The target was a bacterial acyl carrier protein.

Target sequence: MSEDIGVADRVVALLTQRLGILPEMVKPTAELAEDLGVDSVDAVEFTLGLEREFNVALPDQVIADVRTVQDVIDLVRERTRALSEAGRG

Starting nanobody (numbered sequentially, not by an antibody scheme): QVKLEESGGGLVQAGGSLRLSCAASGRTSSIVGYGWFRQTPGKERELVAAIRSRGGTTHYADSVKGRFTISRDNAKSTVYLQMNSLKPEDTAVYYCAAWDEYIGSYYWGPGTQVTVSS

Folding the sequences together gives this model.
Amino acid sequence: MSEDIGVADRVVALLTQRLGILPEMVKPTAELAEDLGVDSVDAVEFTLGLEREFNVALPDQVIADVRTVQDVIDLVRERTRALSEAGRG
Amino acid sequence: QVKLEESGGGLVQAGGSLRLSCAASGRTSSIVGYGWFRQTPGKERELVAAIRSRGGTTHYADSVKGRFTISRDNAKSTVYLQMNSLKPEDTAVYYCAAWDEYIGSYYWGPGTQVTVSS
Repeated sequence: MSEDIGVADRVVALLTQRLGILPEMVKPTAELAEDLGVDSVDAVEFTLGLEREFNVALPDQVIADVRTVQDVIDLVRERTRALSEAGRG
Repeated sequence: QVKLEESGGGLVQAGGSLRLSCAASGRTSSIVGYGWFRQTPGKERELVAAIRSRGGTTHYADSVKGRFTISRDNAKSTVYLQMNSLKPEDTAVYYCAAWDEYIGSYYWGPGTQVTVSS
């Protein structure tokens, strides 16, 4: 519940502050590689930032299909929600 | 303490070209990207083009793709906007902006007017 609040803003902050991408470029439909210029080194740094920021695990299998900023936001929401639901049990 | 100054604006006929320049001075080491924005009266500023400091990746608004080119001369701390095939709709005040990663905000230039007559 609180995990879903501000996920998009926090993802944008990681892209802008860690990778130096202008906030106006970071649209939900923007492709990380083609539109934002995220290369393989950037991707590693970004993934580590996401894991630390949201306290989630993002192994290579999980991130393989991520292409856009919205894909990242959706993935983080899904992973944080799954952790919250598991904790209820 | 980053100062931005635009130049190269003016009056041009539709179909013409202009080249805007933005000179950056001061403590630019924390600047991670530059952009050109434009604004018409009564509307919000819109991003026109951006260039990332590392790698030089560029981004363009759909309305200017194929007509405008952003570029950068690292040695002179200068960012350019080459504007070709200008349309009356491109008439606006154009602002240079620099994104400071530590402050998390923009430095802005004072703006330069571009007027495209039909």

None of these binders was made or assayed, and all structures and effects on binding are computed predictions.

## Design 1

G104N scored level with the parent. Gly104, in the binder's CDR3, had no persistent contact with the target, whereas Asn104 rested against target Gln17. The added contact brought no evident benefit, and the replacement was not kept.

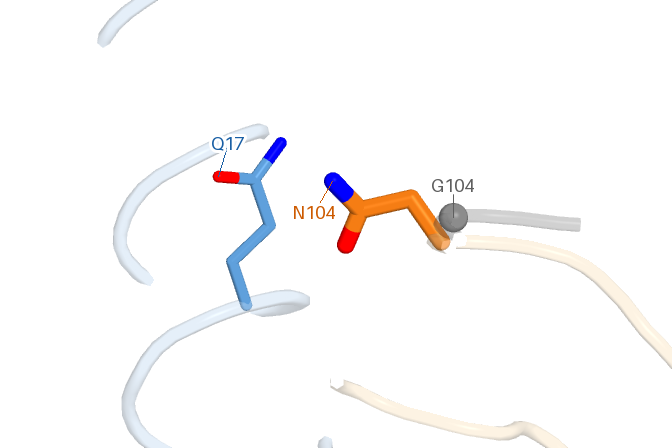
G104N near target Gln17, with the old side chain in gray, the new one in orange and target residues in blue. Here and below, any dashes link polar atoms that lie close in one sampled model; the text follows the consensus of the predictions, so the two can differ.

## Design 2

R52Y was expected to reduce affinity. Arg52 in CDR2 had hydrogen-bonded to the backbone of target Leu19 and Gly37, lain against Ile21 and formed a salt bridge with Asp42. The variant could not be placed reliably, but a neutral, rigid tyrosine would be unlikely to reproduce this network.

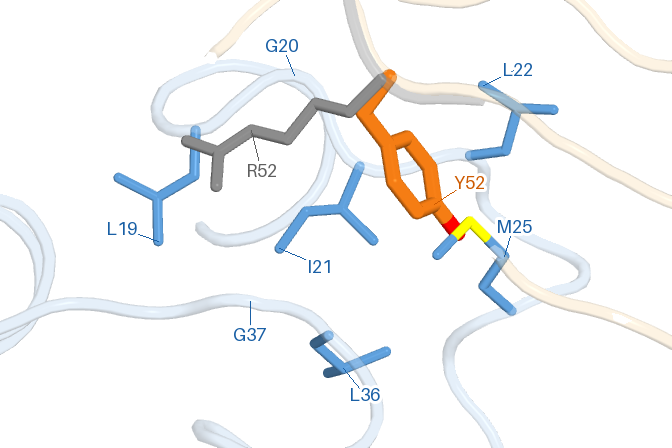
R52Y overlaid on the parent's pose, with target Leu19, Gly20, Ile21 and Gly37 among the residues drawn.

## Design 3

Y106W scored below the parent. In CDR3, Tyr106 had covered target Leu22, Pro23 and Glu24 and hydrogen-bonded to Glu24. Tryptophan remains aromatic but is larger and lacks the hydroxyl, so the fit may have suffered; its binding geometry was uncertain.

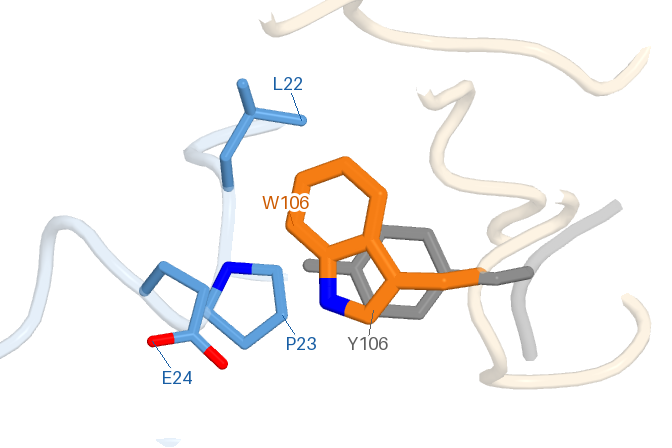
Y106W beside target Leu22, Pro23 and Glu24.

## Design 4

The combination G33S/Y34K/R54E was expected to weaken binding. In the parent, CDR1 residue Gly33 grazed target Gly20 and Leu22, its neighbor Tyr34 grazed Leu22, and Arg54 in CDR2 only brushed Leu19. No dependable pose emerged. A new negative charge may be unfavorable near this acidic target, but the replacements could not be judged separately.

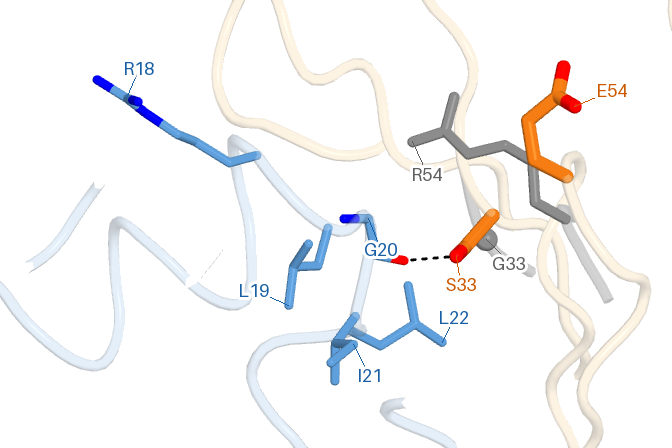
G33S and R54E near target Arg18 through Leu22.

## Design 5

Y106N also scored below the parent, with no clear binding mode. Asparagine can form hydrogen bonds, but is probably too short to cover target Leu22 and Pro23 while reaching Glu24. Together with the tryptophan result, this suggested that both the ring and the hydroxyl of Tyr106 were useful.

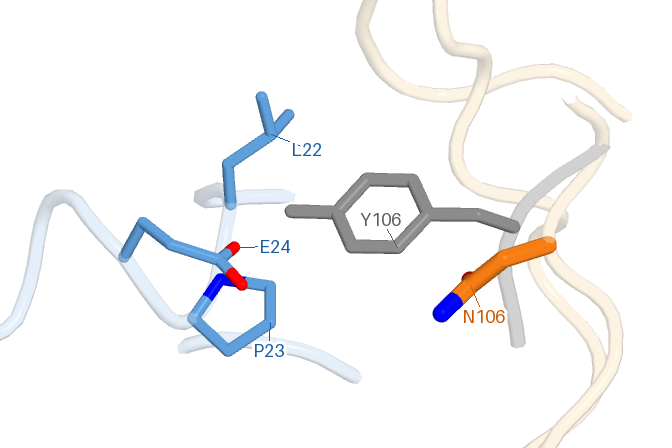
Y106N superimposed on the parent's pose, beside target Leu22, Pro23 and Glu24.

## Design 6

Reduced affinity was predicted for W99L/E101T/Y106A, all in CDR3. Trp99 had lain against target Thr16, Leu22 and Pro23, sharing the last two with Tyr106, while Glu101 scarcely reached Gln17. The variant's position was unresolved. Removing both aromatic rings plausibly uncovered this nonpolar patch, although no single replacement could be blamed.

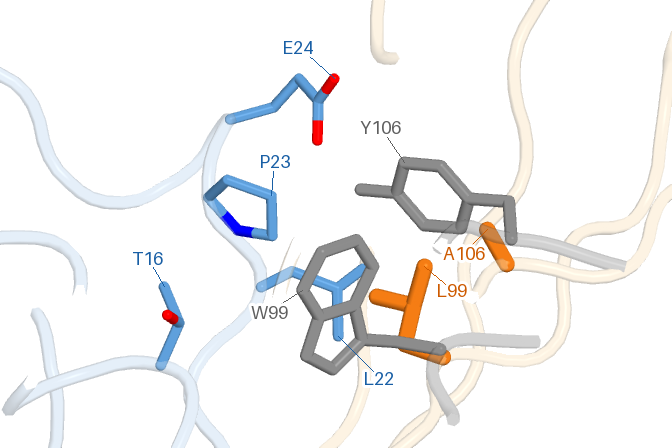
W99L and Y106A overlaid on the parent's pose, with target Thr16, Leu22, Pro23 and Glu24.

## Design 7

H59I left the predicted affinity about unchanged and was not adopted. His59 in CDR2 had rested on target Met25. Isoleucine might suit a methionine neighbor equally well, but the pose was too uncertain to show whether that contact survived.

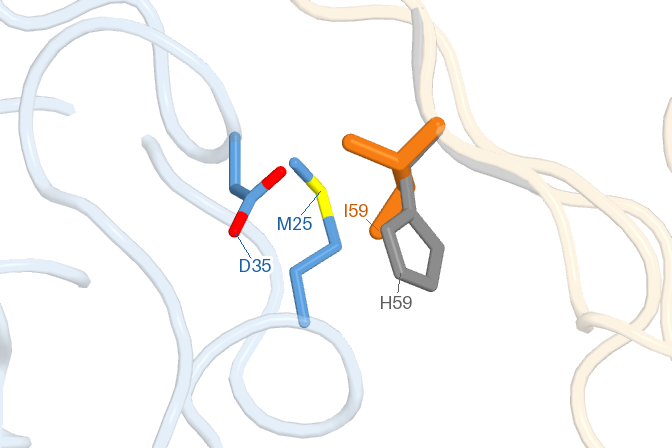
H59I laid onto the parent's pose, near target Met25 and Asp35.

## Design 8

S53V/E101R was expected to enhance affinity and became the parent. Position 53 in CDR2 had no lasting target contact as either serine or valine. Where Glu101 had only grazed target Gln17, Arg101 lay against it and hydrogen-bonded to its backbone. Arginine's reach and positive charge offered a plausible explanation, though an indirect contribution from Val53 could not be excluded.

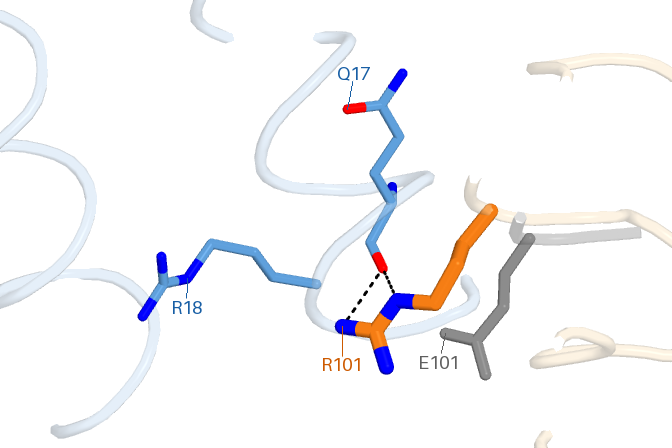
E101R beside target Gln17 and Arg18.

## Design 9

R52A scored below the new parent, in which Arg52 lay against target Leu19, hydrogen-bonded to its backbone and paired with Asp42. The variant had no well-defined pose. Alanine offers neither the charge nor the side-chain hydrogen-bond donors, which probably accounted for the decline.

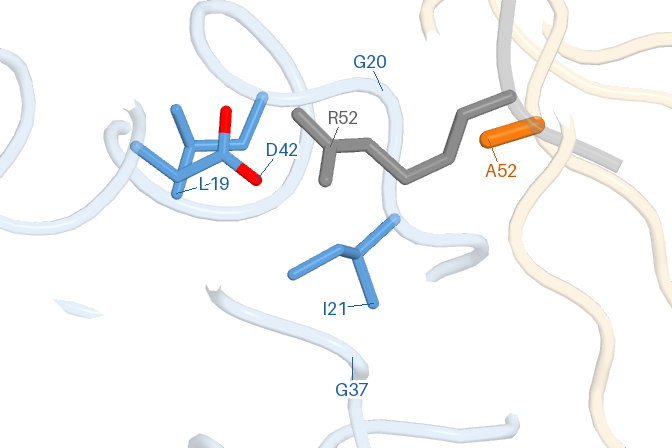
R52A with target Leu19, Gly20, Ile21, Gly37 and Asp42.

## Design 10

A large reduction in affinity was predicted for G33L. Gly33 had made only glancing contact with target Gly20 and Leu22, yet the leucine variant could not be positioned with confidence. Light contact from a glycine need not imply free space, and leucine may have crowded the interface or distorted CDR1.

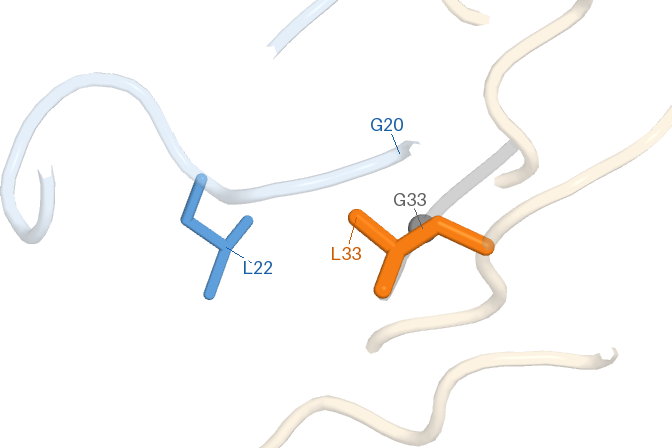
G33L next to target Gly20 and Leu22.

## Design 11

R52P scored far below the parent and gave no trustworthy pose. Like alanine, proline cannot supply the arginine's bonds to target Leu19 and Asp42. It also constrains the backbone, so a change in the shape of CDR2 may have added to the penalty.

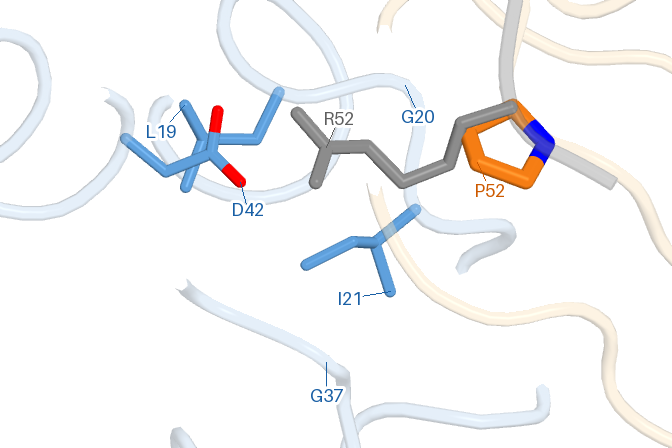
R52P with target Leu19, Gly20, Ile21, Gly37 and Asp42.

## Design 12

G33F was expected to reduce affinity sharply. Its binding mode was undetermined, but the agreement with leucine suggested that the space between binder position 33 and target Gly20 and Leu22 could not accept a bulky side chain, even a hydrophobic one.

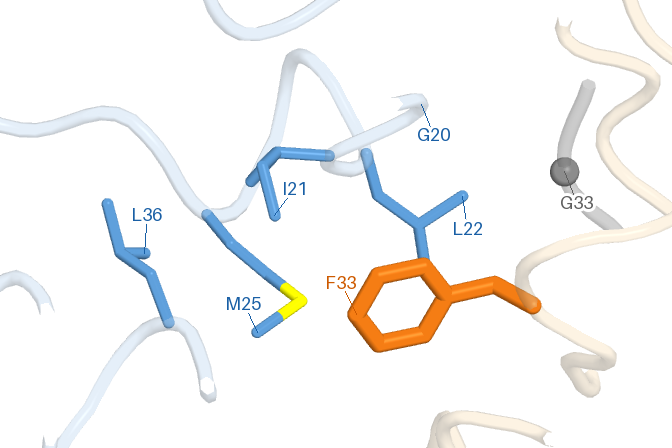
G33F near target Gly20, Ile21, Leu22, Met25 and Leu36.

## Design 13

V32L/G33A/T57S scored far above the parent and was carried forward. In CDR1, Leu32 kept the valine's contact with target Gly20 and extended to Gln17. Ala33 grazed Gly20 and Leu22 as glycine had, and Ser57 in CDR2, like threonine, only brushed Gly37.

Elsewhere, binder framework residue Leu47 gained contact with target Leu22, while Arg101 lost both its packing and its hydrogen bond at Gln17. Closer nonpolar packing may have outweighed that loss, but the gain could not be assigned to one replacement.

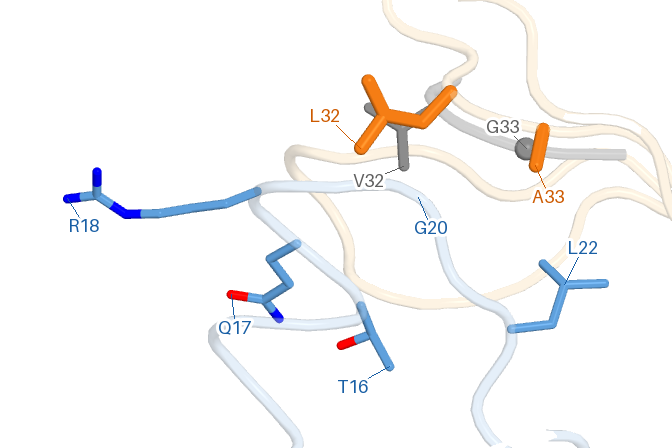
V32L and G33A with target Thr16, Gln17, Arg18, Gly20 and Leu22.

## Design 14

L32N/R52T/H59L was expected to lower affinity greatly. In the parent, Leu32 covered target Gln17 and Gly20, His59 met Met25, and Arg52 bonded to Leu19, Gly37 and Asp42 while lying against Leu19 and Ile21. No reliable complex was obtained. Losing the arginine probably contributed, given the earlier results there, though the other replacements may also have mattered.

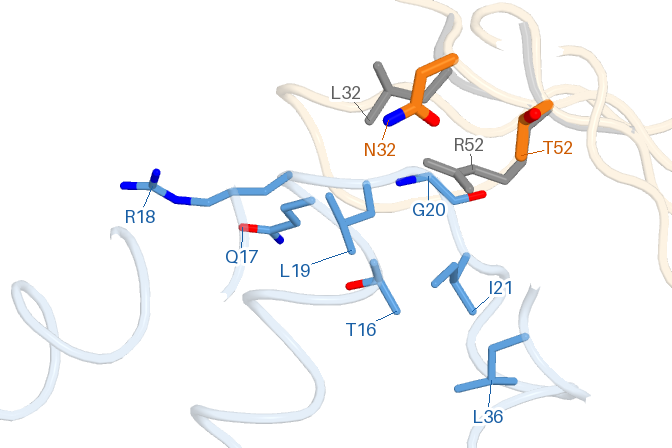
R52T and L32N superimposed on the parent's pose, with target Thr16 through Ile21 and Leu36.

## Design 15

G55S scored above the parent and was retained. Gly55 in CDR2 had no stable target contact, and Ser55 came just within reach of target Asp39. So light a contact did not fully explain the gain; serine may have steadied the loop or offered a compatible polar surface.

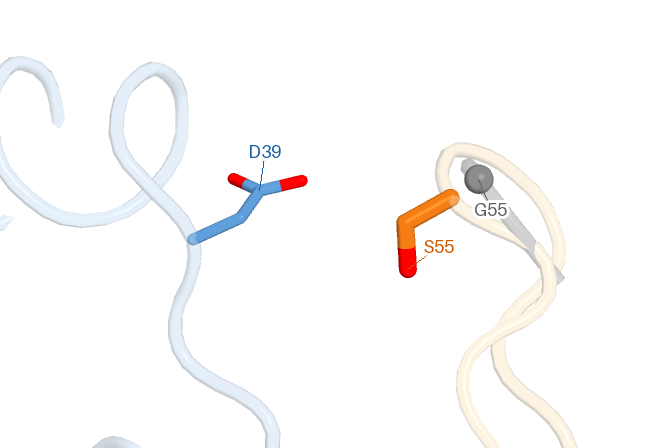
G55S near target Asp39.

## Design 16

For A50I/Y106K, a steep fall in affinity was predicted. Ala50 in CDR2 and Tyr106 had both rested on target Leu22, with Tyr106 also contacting and hydrogen-bonding to Glu24. The variant's placement was uncertain. Lysine could in principle pair with Glu24 but lacks the ring, and isoleucine may have crowded Leu22; these effects were not separated.

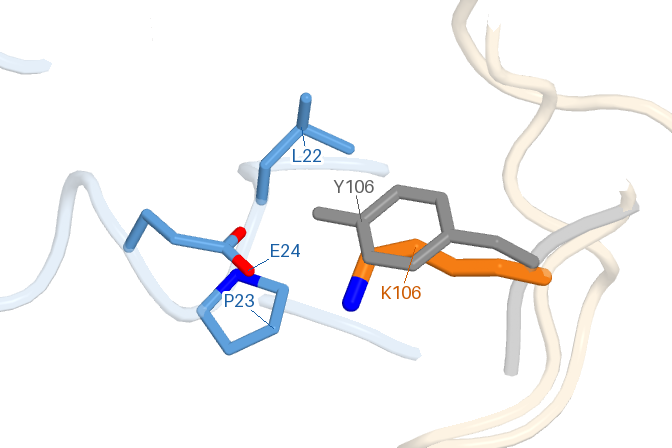
Y106K overlaid on the parent's pose, beside target Leu22, Pro23 and Glu24.

## Final design and target preferences

The best binder was design 15, carrying V32L/G33A/S53V/G55S/T57S/E101R. It scored far above the starting nanobody, and its interface was modelled with confidence.

Final sequence: QVKLEESGGGLVQAGGSLRLSCAASGRTSSILAYGWFRQTPGKERELVAAIRVRSGSTHYADSVKGRFTISRDNAKSTVYLQMNSLKPEDTAVYYCAAWDRYIGSYYWGPGTQVTVSS

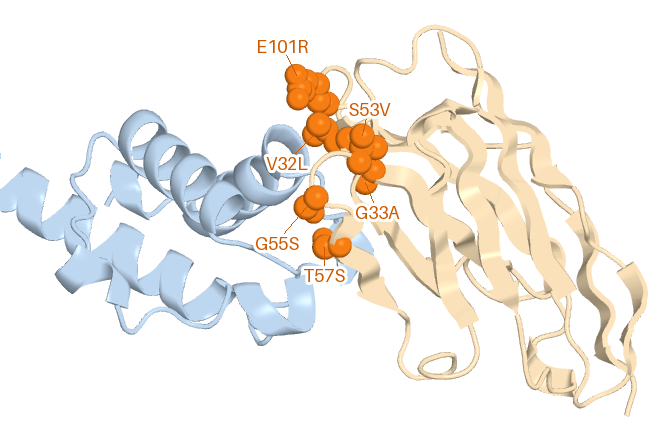
The final complex, with the target in pale blue, the binder in pale orange and side chains that differ from the start as orange spheres.

The predictions favored close packing around the target segment from Thr16 to Met25. Binder Trp99 covered Thr16, Leu22 and Pro23 and hydrogen-bonded to the Thr16 backbone, while Tyr106 covered Leu22 and hydrogen-bonded to Glu24. Leu32 lay on target Gln17 and Gly20, Ala50 on Leu22, and His59 on Met25. The framework also contributed, with Phe37 against target Glu24 and Leu47 against Leu22, Glu24 and Met25.

They also favored positive charge in CDR2. Arg52 paired with target Asp42 and bonded to the backbone of Leu19 and Gly37. Arg54, only marginally involved at the start, formed salt bridges with target Asp39 and Asp42 and touched Val41 in the final model.

Overall, the preferred binder kept arginine at 52 and tyrosine at 106, since every design replacing either scored lower. It had glycine or alanine at 33 and a small polar serine at 55. Leu32, Ala50, Arg54, Trp99 and Arg101 appeared worth keeping, although they were varied only in combinations. The predictions argued most clearly against bulk at position 33 and against giving up Arg52, particularly for proline.